# A nanobody against citrate lyase acyl carrier protein

The site on this bacterial protein, the acyl carrier protein of citrate lyase, posed a problem of mixed chemistry. Hydrophobic side chains on its strands lay among charged residues and acidic loops, so a binder had to cover greasy surface while finding partners for the polar groups it buried. The structures described here were computed, not measured, as was every judgment that a change strengthened, weakened or preserved binding.

Target sequence: MEIIKDALAGTLESSDVMVRIGPCDEPGIHLELESLVKQQFGNAIERVARETLAKLGVERAHVVIDDKGALECVLRARVQAAVMRAAEQTEIQWGAI

Starting nanobody sequence: QVQLQESGGGLVQAGGSLRLSCTTSGLTFSRSFLSWFRQAPGEEREFVGAISGSDGYTDYADSVKGRFTISRDNAKNTFYLQMNSLKTEDTAVYYCAALSRGSSPSSRFTYYWGQGTQVTVSS

Predicted complex (target, then binder):
Amino acid sequence: MEIIKDALAGTLESSDVMVRIGPCDEPGIHLELESLVKQQFGNAIERVARETLAKLGVERAHVVIDDKGALECVLRARVQAAVMRAAEQTEIQWGAI
Amino acid sequence: QVQLQESGGGLVQAGGSLRLSCTTSGLTFSRSFLSWFRQAPGEEREFVGAISGSDGYTDYADSVKGRFTISRDNAKNTFYLQMNSLKTEDTAVYYCAALSRGSSPSSRFTYYWGQGTQVTVSS
Repeated sequence: MEIIKDALAGTLESSDVMVRIGPCDEPGIHLELESLVKQQFGNAIERVARETLAKLGVERAHVVIDDKGALECVLRARVQAAVMRAAEQTEIQWGAI
Repeated sequence: QVQLQESGGGLVQAGGSLRLSCTTSGLTFSRSFLSWFRQAPGEEREFVGAISGSDGYTDYADSVKGRFTISRDNAKNTFYLQMNSLKTEDTAVYYCAALSRGSSPSSRFTYYWGQGTQVTVSS
């Protein structure tokens, strides 16, 4: 999917994560991460986010992730929702993630 | 430079309403995510809600859903927090914030914060 507009998903409440995504002309995922558990889990959070973006076919984006202790399943759902809105997609094949 | 300034804070009775404004300069709303936070004495800053400047999509903390509404006026470079059915627990310093990127396609998002405005809800 191509990121064509800025979009957000999620909140900054406890146990949630906010994912904000925008277009980028440069190749690759330009990801910034803030997390309450960054020292312990920052690599896993970034890996799950990048894995989810790759499964959705996102090759170019700016991504900002603000994690307040979300479960991995919540993170995947917020990334997917942000991507769908940023690519202006209304349907997705659920087996892709 | 980018600046954010809150206004509209004050004293209000429980059950009342108040509208906060965040006037911005140096931002383009279509490349910005706009948010409200609050901090009560002795507590950590908590999320209230956010609006996407590009399409107006909103999300709120559970504690304020149905009572608070965020809106924006791109022509005035201003976004708002309409607070209805106020409770004493809504007493806090309210902050506006923006996560914004520049006009270049390779520009990254940067955070900007306002200075805060006091809201006091009396019983």

Residues are numbered sequentially along each chain, not by an antibody convention. Each variant was built from and compared with the reference, meaning the best design up to that point.

## Contacts across the CDR loops

The first variant combined R to G at position 31, D to G at position 55 and L to S at position 99. In the starting binder, R31 in CDR1 grazed the target's D6, D55 in CDR2 formed a salt bridge with its K5, and L99 in CDR3 lay against its R20 and V64. Together the changes made predicted binding much weaker, and no reliable complex emerged. Losing a charge pair and a hydrophobic contact could both have mattered, but the effects could not be separated.

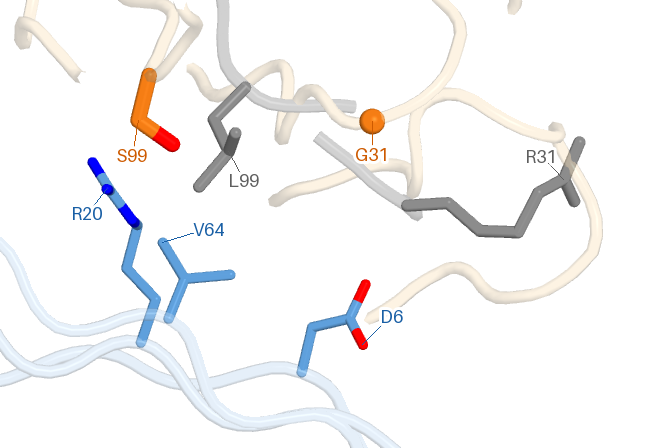
L to S at position 99 and R to G at position 31 are shown with target D6, R20 and V64, with old side chains in gray, new ones in orange and target residues in blue. These views use one predicted model apiece and draw its polar contacts as dashes; the text follows the consensus of the predictions, so the two can differ.

Next came Y to F at position 57 and D to Q at position 59, both in CDR2, with P to S at position 105 in CDR3. Y57 had rested on the target's L8 and R85, D59 on T11, and P105 on D25. This variant was predicted to gain affinity and became the reference. F57 kept the same neighbors, while Q59 packed against L8 and G10 and hydrogen bonded to the G10 backbone. S105 formed a hydrogen bond to D25 and, through its backbone, to H62. These polar contacts may explain the gain, though no change could be credited alone.

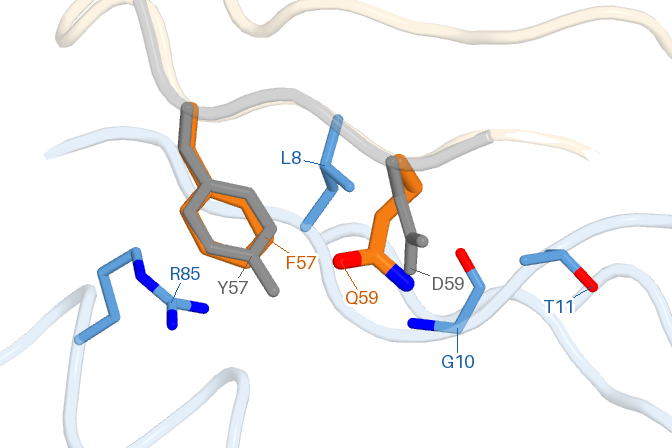
D to Q at position 59 and Y to F at position 57 are shown with target L8, G10, T11 and R85.

D to K at position 55 reversed the charge of the residue paired with the target's K5. In its presence, predicted binding appeared greatly diminished, and the binder found no dependable placement. An attraction had presumably become a repulsion between lysines.

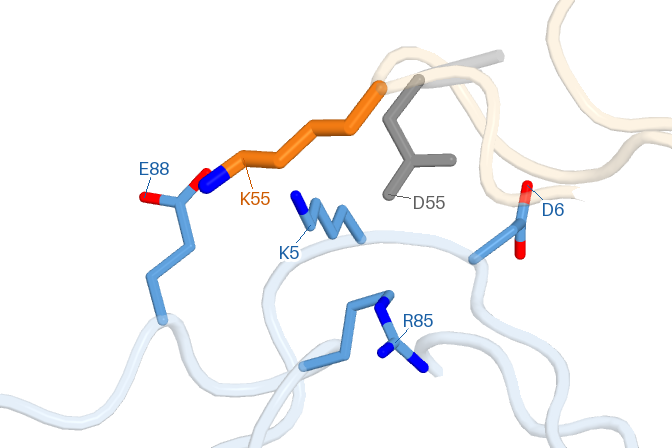
D to K at position 55, overlaid on the reference pose, is shown with target K5, D6, R85 and E88.

## Around the target's D6, L8 and R20

F to M at position 33 replaced a CDR1 ring that covered the target's D6, A7, L8 and R20. The calculations indicated that this severely impaired binding, leaving no well-defined complex. Methionine is hydrophobic too, but its flexible chain probably could not stand in for a broad, flat ring.

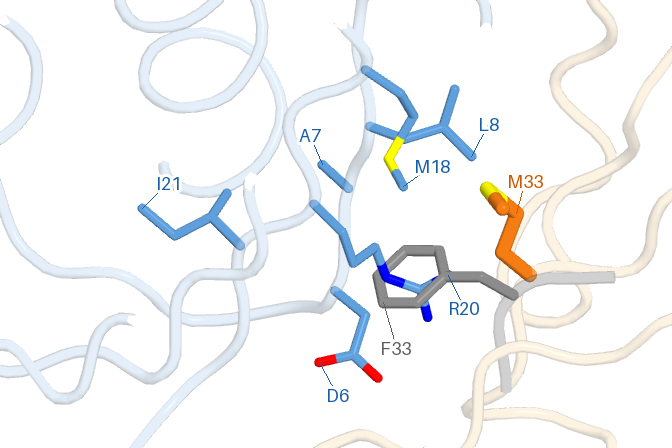
F to M at position 33 is shown with target D6, A7, L8, M18, R20 and I21.

R to M at position 31 removed the charge from a residue that only brushed the target's D6. When it was introduced, modelled binding weakened sharply and the pose became uncertain. So slight a contact did not explain so large a loss, and the arginine may have had some indirect role.

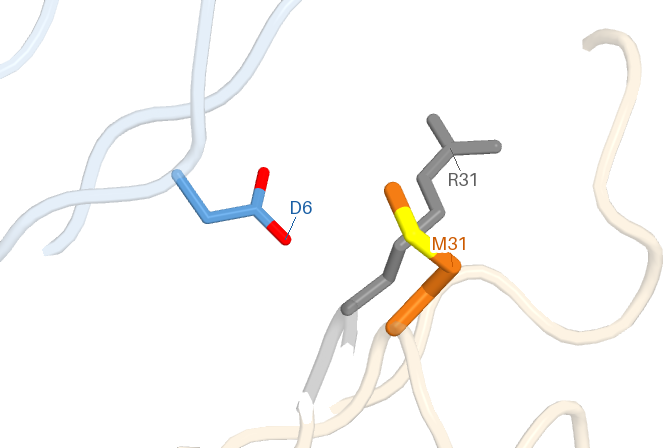
R to M at position 31 is shown with target D6.

Y to W at position 111 altered a CDR3 tyrosine that hydrogen bonded to the target's R20 and D66. The change made computed binding far weaker, with no trustworthy arrangement of the two proteins. A tyrosine hydroxyl can both donate and accept hydrogen bonds, which suits an acid beside an arginine. Tryptophan is bulkier and its ring NH only donates, so it probably could not serve both partners.

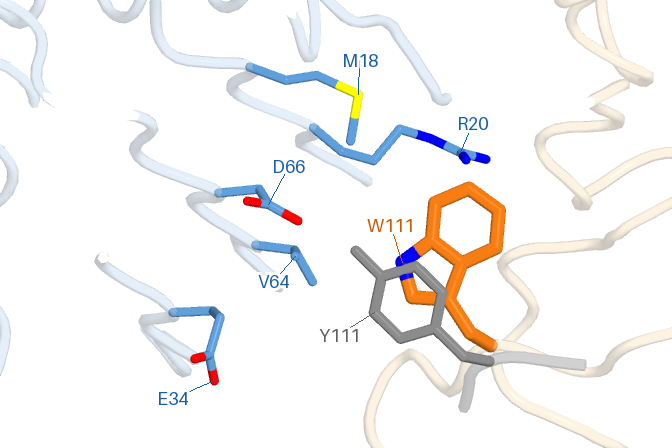
Y to W at position 111 is shown with target M18, R20, E34, V64 and D66.

Another variant joined R to Y at position 31, I to V at position 51 and R to L at position 101. R31 lightly touched the target's D6, and I51 in CDR2 barely reached L8. R101 in CDR3, paired with D6 in the starting model, here hydrogen bonded to the P23 backbone and lay against H62. The variant was predicted to lose much of its affinity and gave no convincing complex. Removing two arginines near acidic surface was a plausible cause, but no change was isolated.

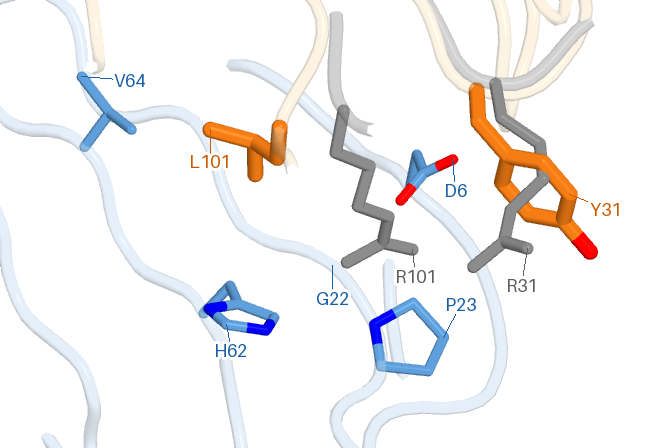
R to L at position 101 and R to Y at position 31, overlaid on the reference pose, are shown with target D6, G22, P23, H62 and V64.

S to K at position 52 put a long, charged side chain where a small CDR2 residue had sat against the target's L8. With lysine present, modelled binding appeared much reduced, and no clear pose was found. There was probably too little room for it so close to the strand.

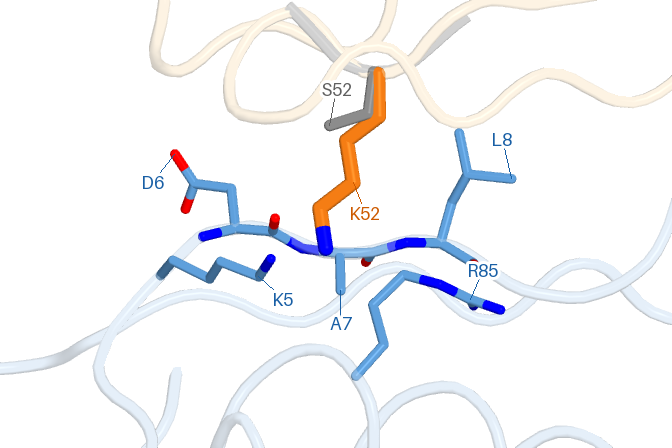
S to K at position 52, overlaid on the reference pose, is shown with target K5, D6, A7, L8 and R85.

## The CDR1 loop

F to L at position 29 changed a residue with no consistent contact with the target. This improved predicted binding, and the variant became the reference. L29 made no lasting contact either, so the interface did not explain the result. An effect on the shape of CDR1 was possible.

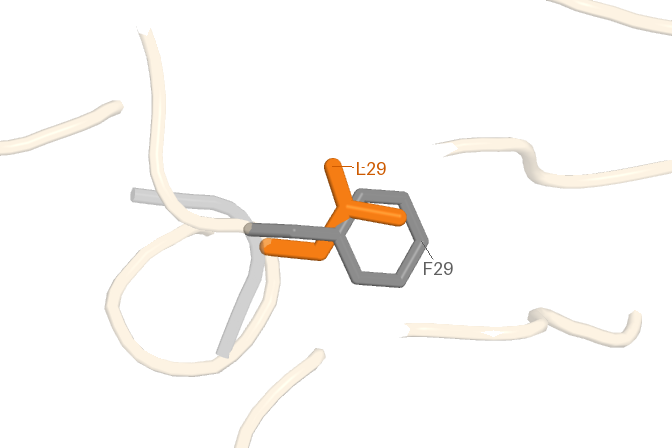
F to L at position 29 is shown with no target residue near enough to draw.

F to I at position 33 exchanged the ring over the target's D6, A7, L8 and R20 for a branched aliphatic group. Once it was introduced, computed binding weakened greatly. I33 still touched L8 and R20 but no longer reached D6 or A7. Elsewhere, the binder's S52 gained a hydrogen bond to the D6 backbone and D55 packed against K5, apparently without making up for the lost coverage. As with methionine, hydrophobicity alone seemed insufficient.

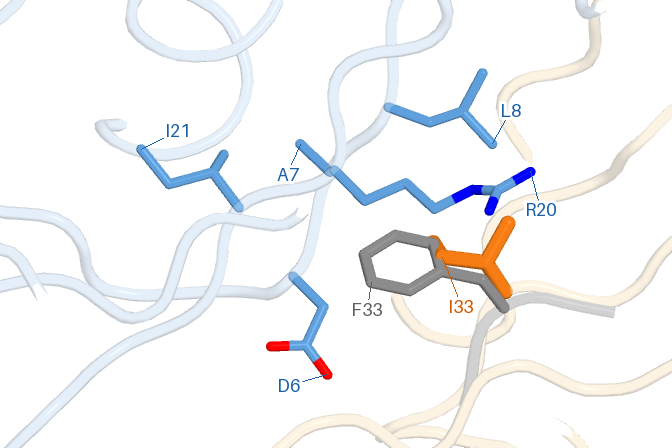
F to I at position 33 is shown with target D6, A7, L8, R20 and I21.

R to K at position 31 kept the positive charge at the glancing contact with the target's D6. It made predicted binding much weaker. K31 grazed D6 just as arginine had, so the contacts offered no explanation. Since neither methionine nor lysine could substitute, something particular to arginine, beyond its charge, seemed to matter.

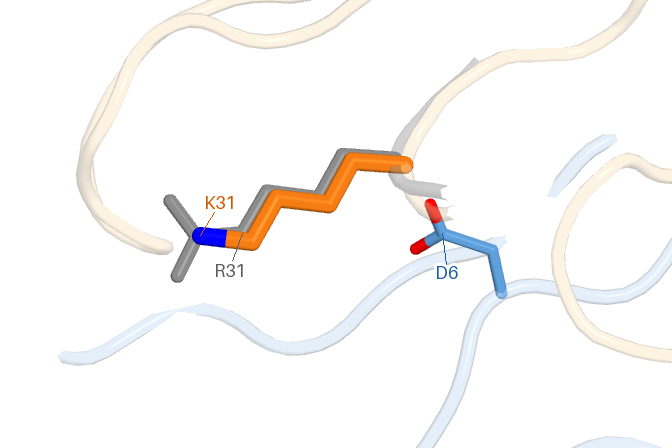
R to K at position 31 is shown with target D6.

## The CDR3 loop

R to Y at position 101 replaced an arginine that, in this reference, formed a salt bridge with the target's D6. The variant was expected to suffer a large loss of affinity, and its position on the target was unresolved. A neutral, rigid ring could probably reproduce neither the charge nor the reach of arginine.

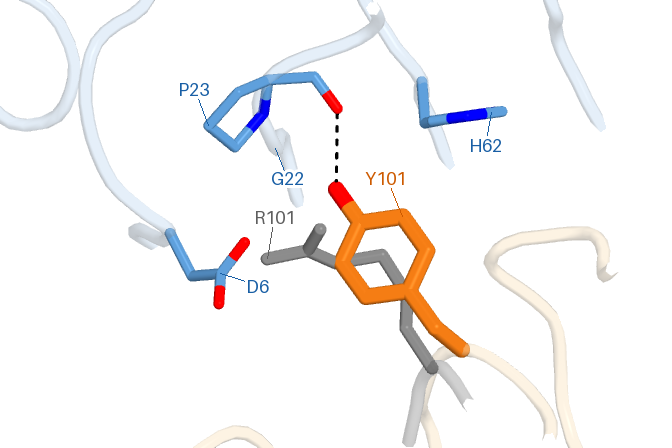
R to Y at position 101 is shown with target D6, G22, P23 and H62.

F to Y at position 109 added a hydroxyl to a ring lying on the target's G22, H62 and V64. In its presence, predicted binding appeared enhanced, and this variant became the reference. Y109 kept those contacts, packed against I21, and hydrogen bonded to D6 and to the backbone of I21 and G22. The binder's S52 also gained a hydrogen bond to the D6 backbone, and R101 came to rest on P23. The hydroxyl probably helped by satisfying polar groups at the rim of a patch the ring already fitted.

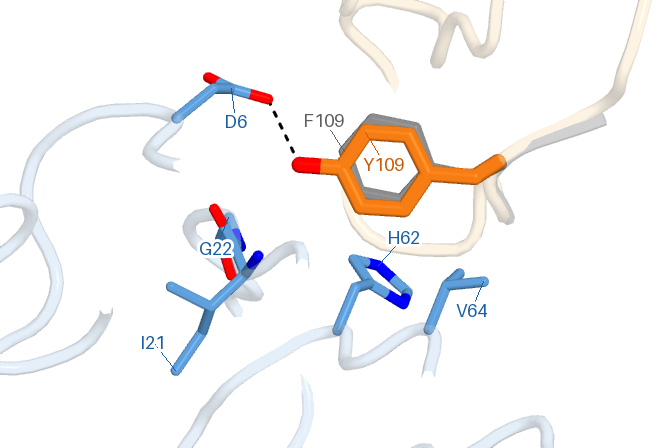
F to Y at position 109 is shown with target D6, I21, G22, H62 and V64.

## The face over the target's L8

F to Y at position 57 restored the original residue where the ring contacted the target's L8 and R85. This made little difference to computed binding, and the reference kept F57. Y57 touched the same residues, while the binder's S105 regained a hydrogen bond to D25. The ring seemed to do the work here, with or without a hydroxyl. That suggested the earlier combined gain owed more to position 59, position 105 or both.

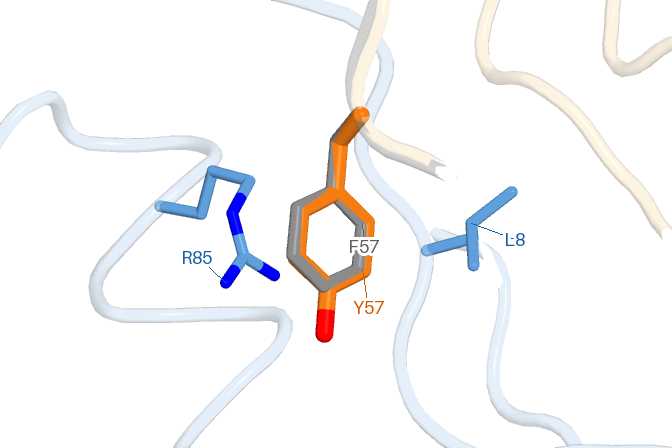
F to Y at position 57 is shown with target L8 and R85.

F to N at position 33 placed a small amide where the ring spanned the target's D6, A7, L8 and R20. When it was introduced, predicted binding fell steeply and no credible complex remained. Asparagine offered neither the breadth nor the nonpolar surface of phenylalanine, consistent with a need for the ring's shape.

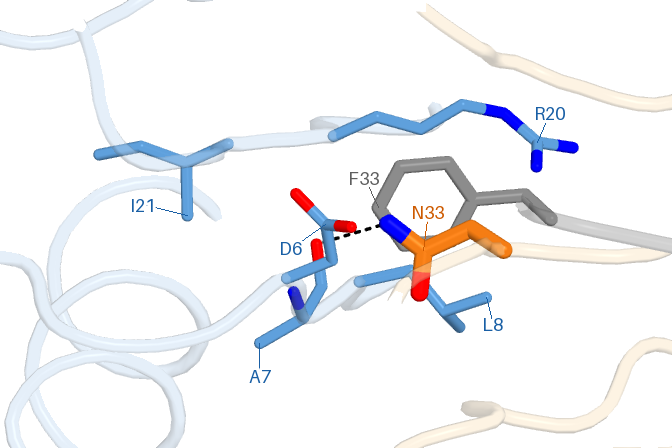
F to N at position 33 is shown with target D6, A7, L8, R20 and I21.

S to M at position 52 enlarged a residue that now hydrogen bonded to the target's D6 backbone as well as touching L8. The change made modelled binding far weaker. M52 packed against D6, A7 and L8 but lost the hydrogen bond. Nearby binder contacts went too: F33 with A7, S54 with the D6 backbone, and Q59's packing on G10. As with lysine, a long side chain probably kept the loop from seating closely.

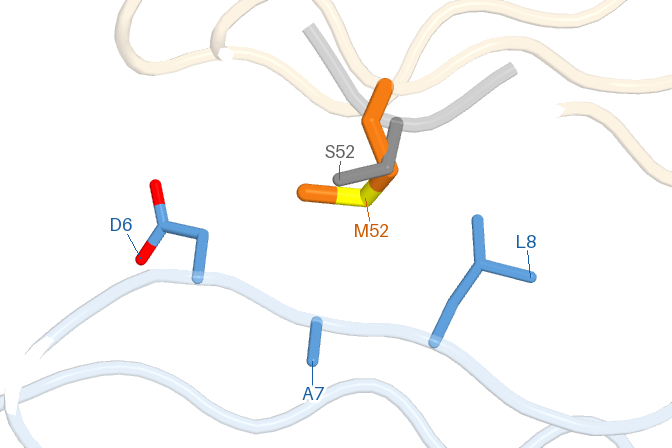
S to M at position 52 is shown with target D6, A7 and L8.

## Between the target's D6 and V64

One variant combined S to I at position 54, L to D at position 99 and Y to E at position 109. S54 in CDR2 had touched the target's D6 and hydrogen bonded to its backbone, and L99 had packed on R20 and V64. Y109 had covered I21, G22, H62 and V64 while hydrogen bonding to D6 and the strand backbone. The variant was predicted to lose a great deal of affinity and had no reliable pose. Acids were probably poor partners for V64 and the nearby D6, and isoleucine lacked the serine's hydroxyl, but the share of each was unknown.

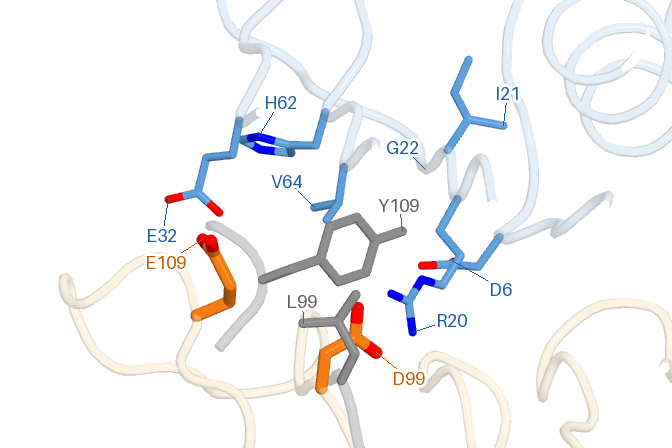
Y to E at position 109 and L to D at position 99, overlaid on the reference pose, are shown with target D6, R20, I21, G22, E32, H62 and V64.

R to K at position 101 preserved the charge of a residue that formed a salt bridge with the target's D6 and packed on P23. With lysine there, predicted binding appeared strongly diminished. K101 hydrogen bonded to the P23 backbone, but the salt bridge was gone. S52 lost its hydrogen bond to the D6 backbone, Y109 its bond to the I21 backbone, and Q59 its contact with L8. Taken with the tyrosine result, this suggested a need for arginine's long reach and broad guanidinium group.

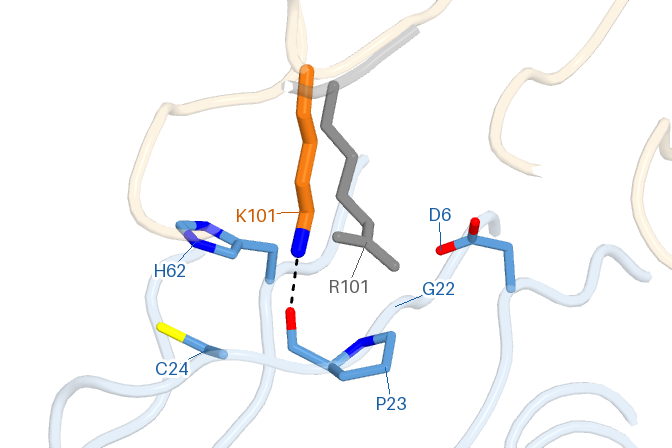
R to K at position 101 is shown with target D6, G22, P23, C24 and H62.

## What the target favors

The best design carried F to L at position 29, Y to F at position 57, D to Q at position 59, P to S at position 105 and F to Y at position 109. Its interface was modelled with confidence, and it was predicted to bind far better than the starting nanobody.

Final sequence: QVQLQESGGGLVQAGGSLRLSCTTSGLTLSRSFLSWFRQAPGEEREFVGAISGSDGFTQYADSVKGRFTISRDNAKNTFYLQMNSLKTEDTAVYYCAALSRGSSSSSRYTYYWGQGTQVTVSS

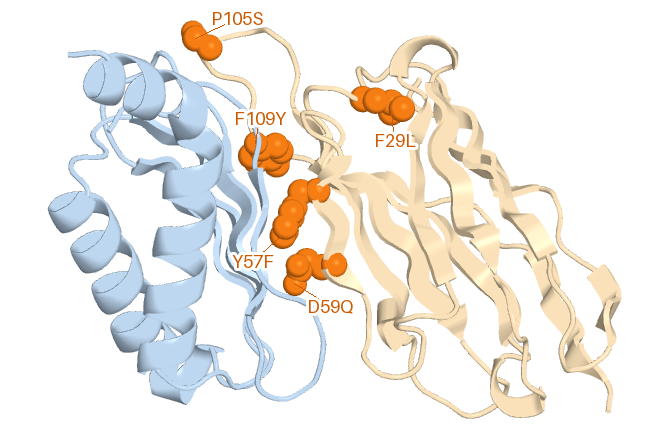
The whole final complex is shown with the target in pale blue, the binder in pale orange and the side chains that differ from the start as orange spheres.

The predictions favored aromatic rings over the target's strands: phenylalanine at binder position 33, either phenylalanine or tyrosine at 57, and tyrosine at 109 and 111, where the hydroxyls had polar partners. Around the target's K5 and D6, they favored an acid at binder position 55, a small serine at 52 and arginine at 101. They also preferred arginine at 31 and leucine at 29, for reasons the contacts did not reveal.

Support for the binder's S54, Q59, L99 and S105 came only from combined changes. Its framework residues F37 and F47, which covered the target's L12, were never varied.

The predictions argued against long side chains at position 52, a positive charge facing the target's K5, nonaromatic replacements at 33 and tryptophan at 111. Even lysine for arginine at 31 or 101 was disfavored, so matching charge or hydrophobicity seemed to be of little use without the shape to fit.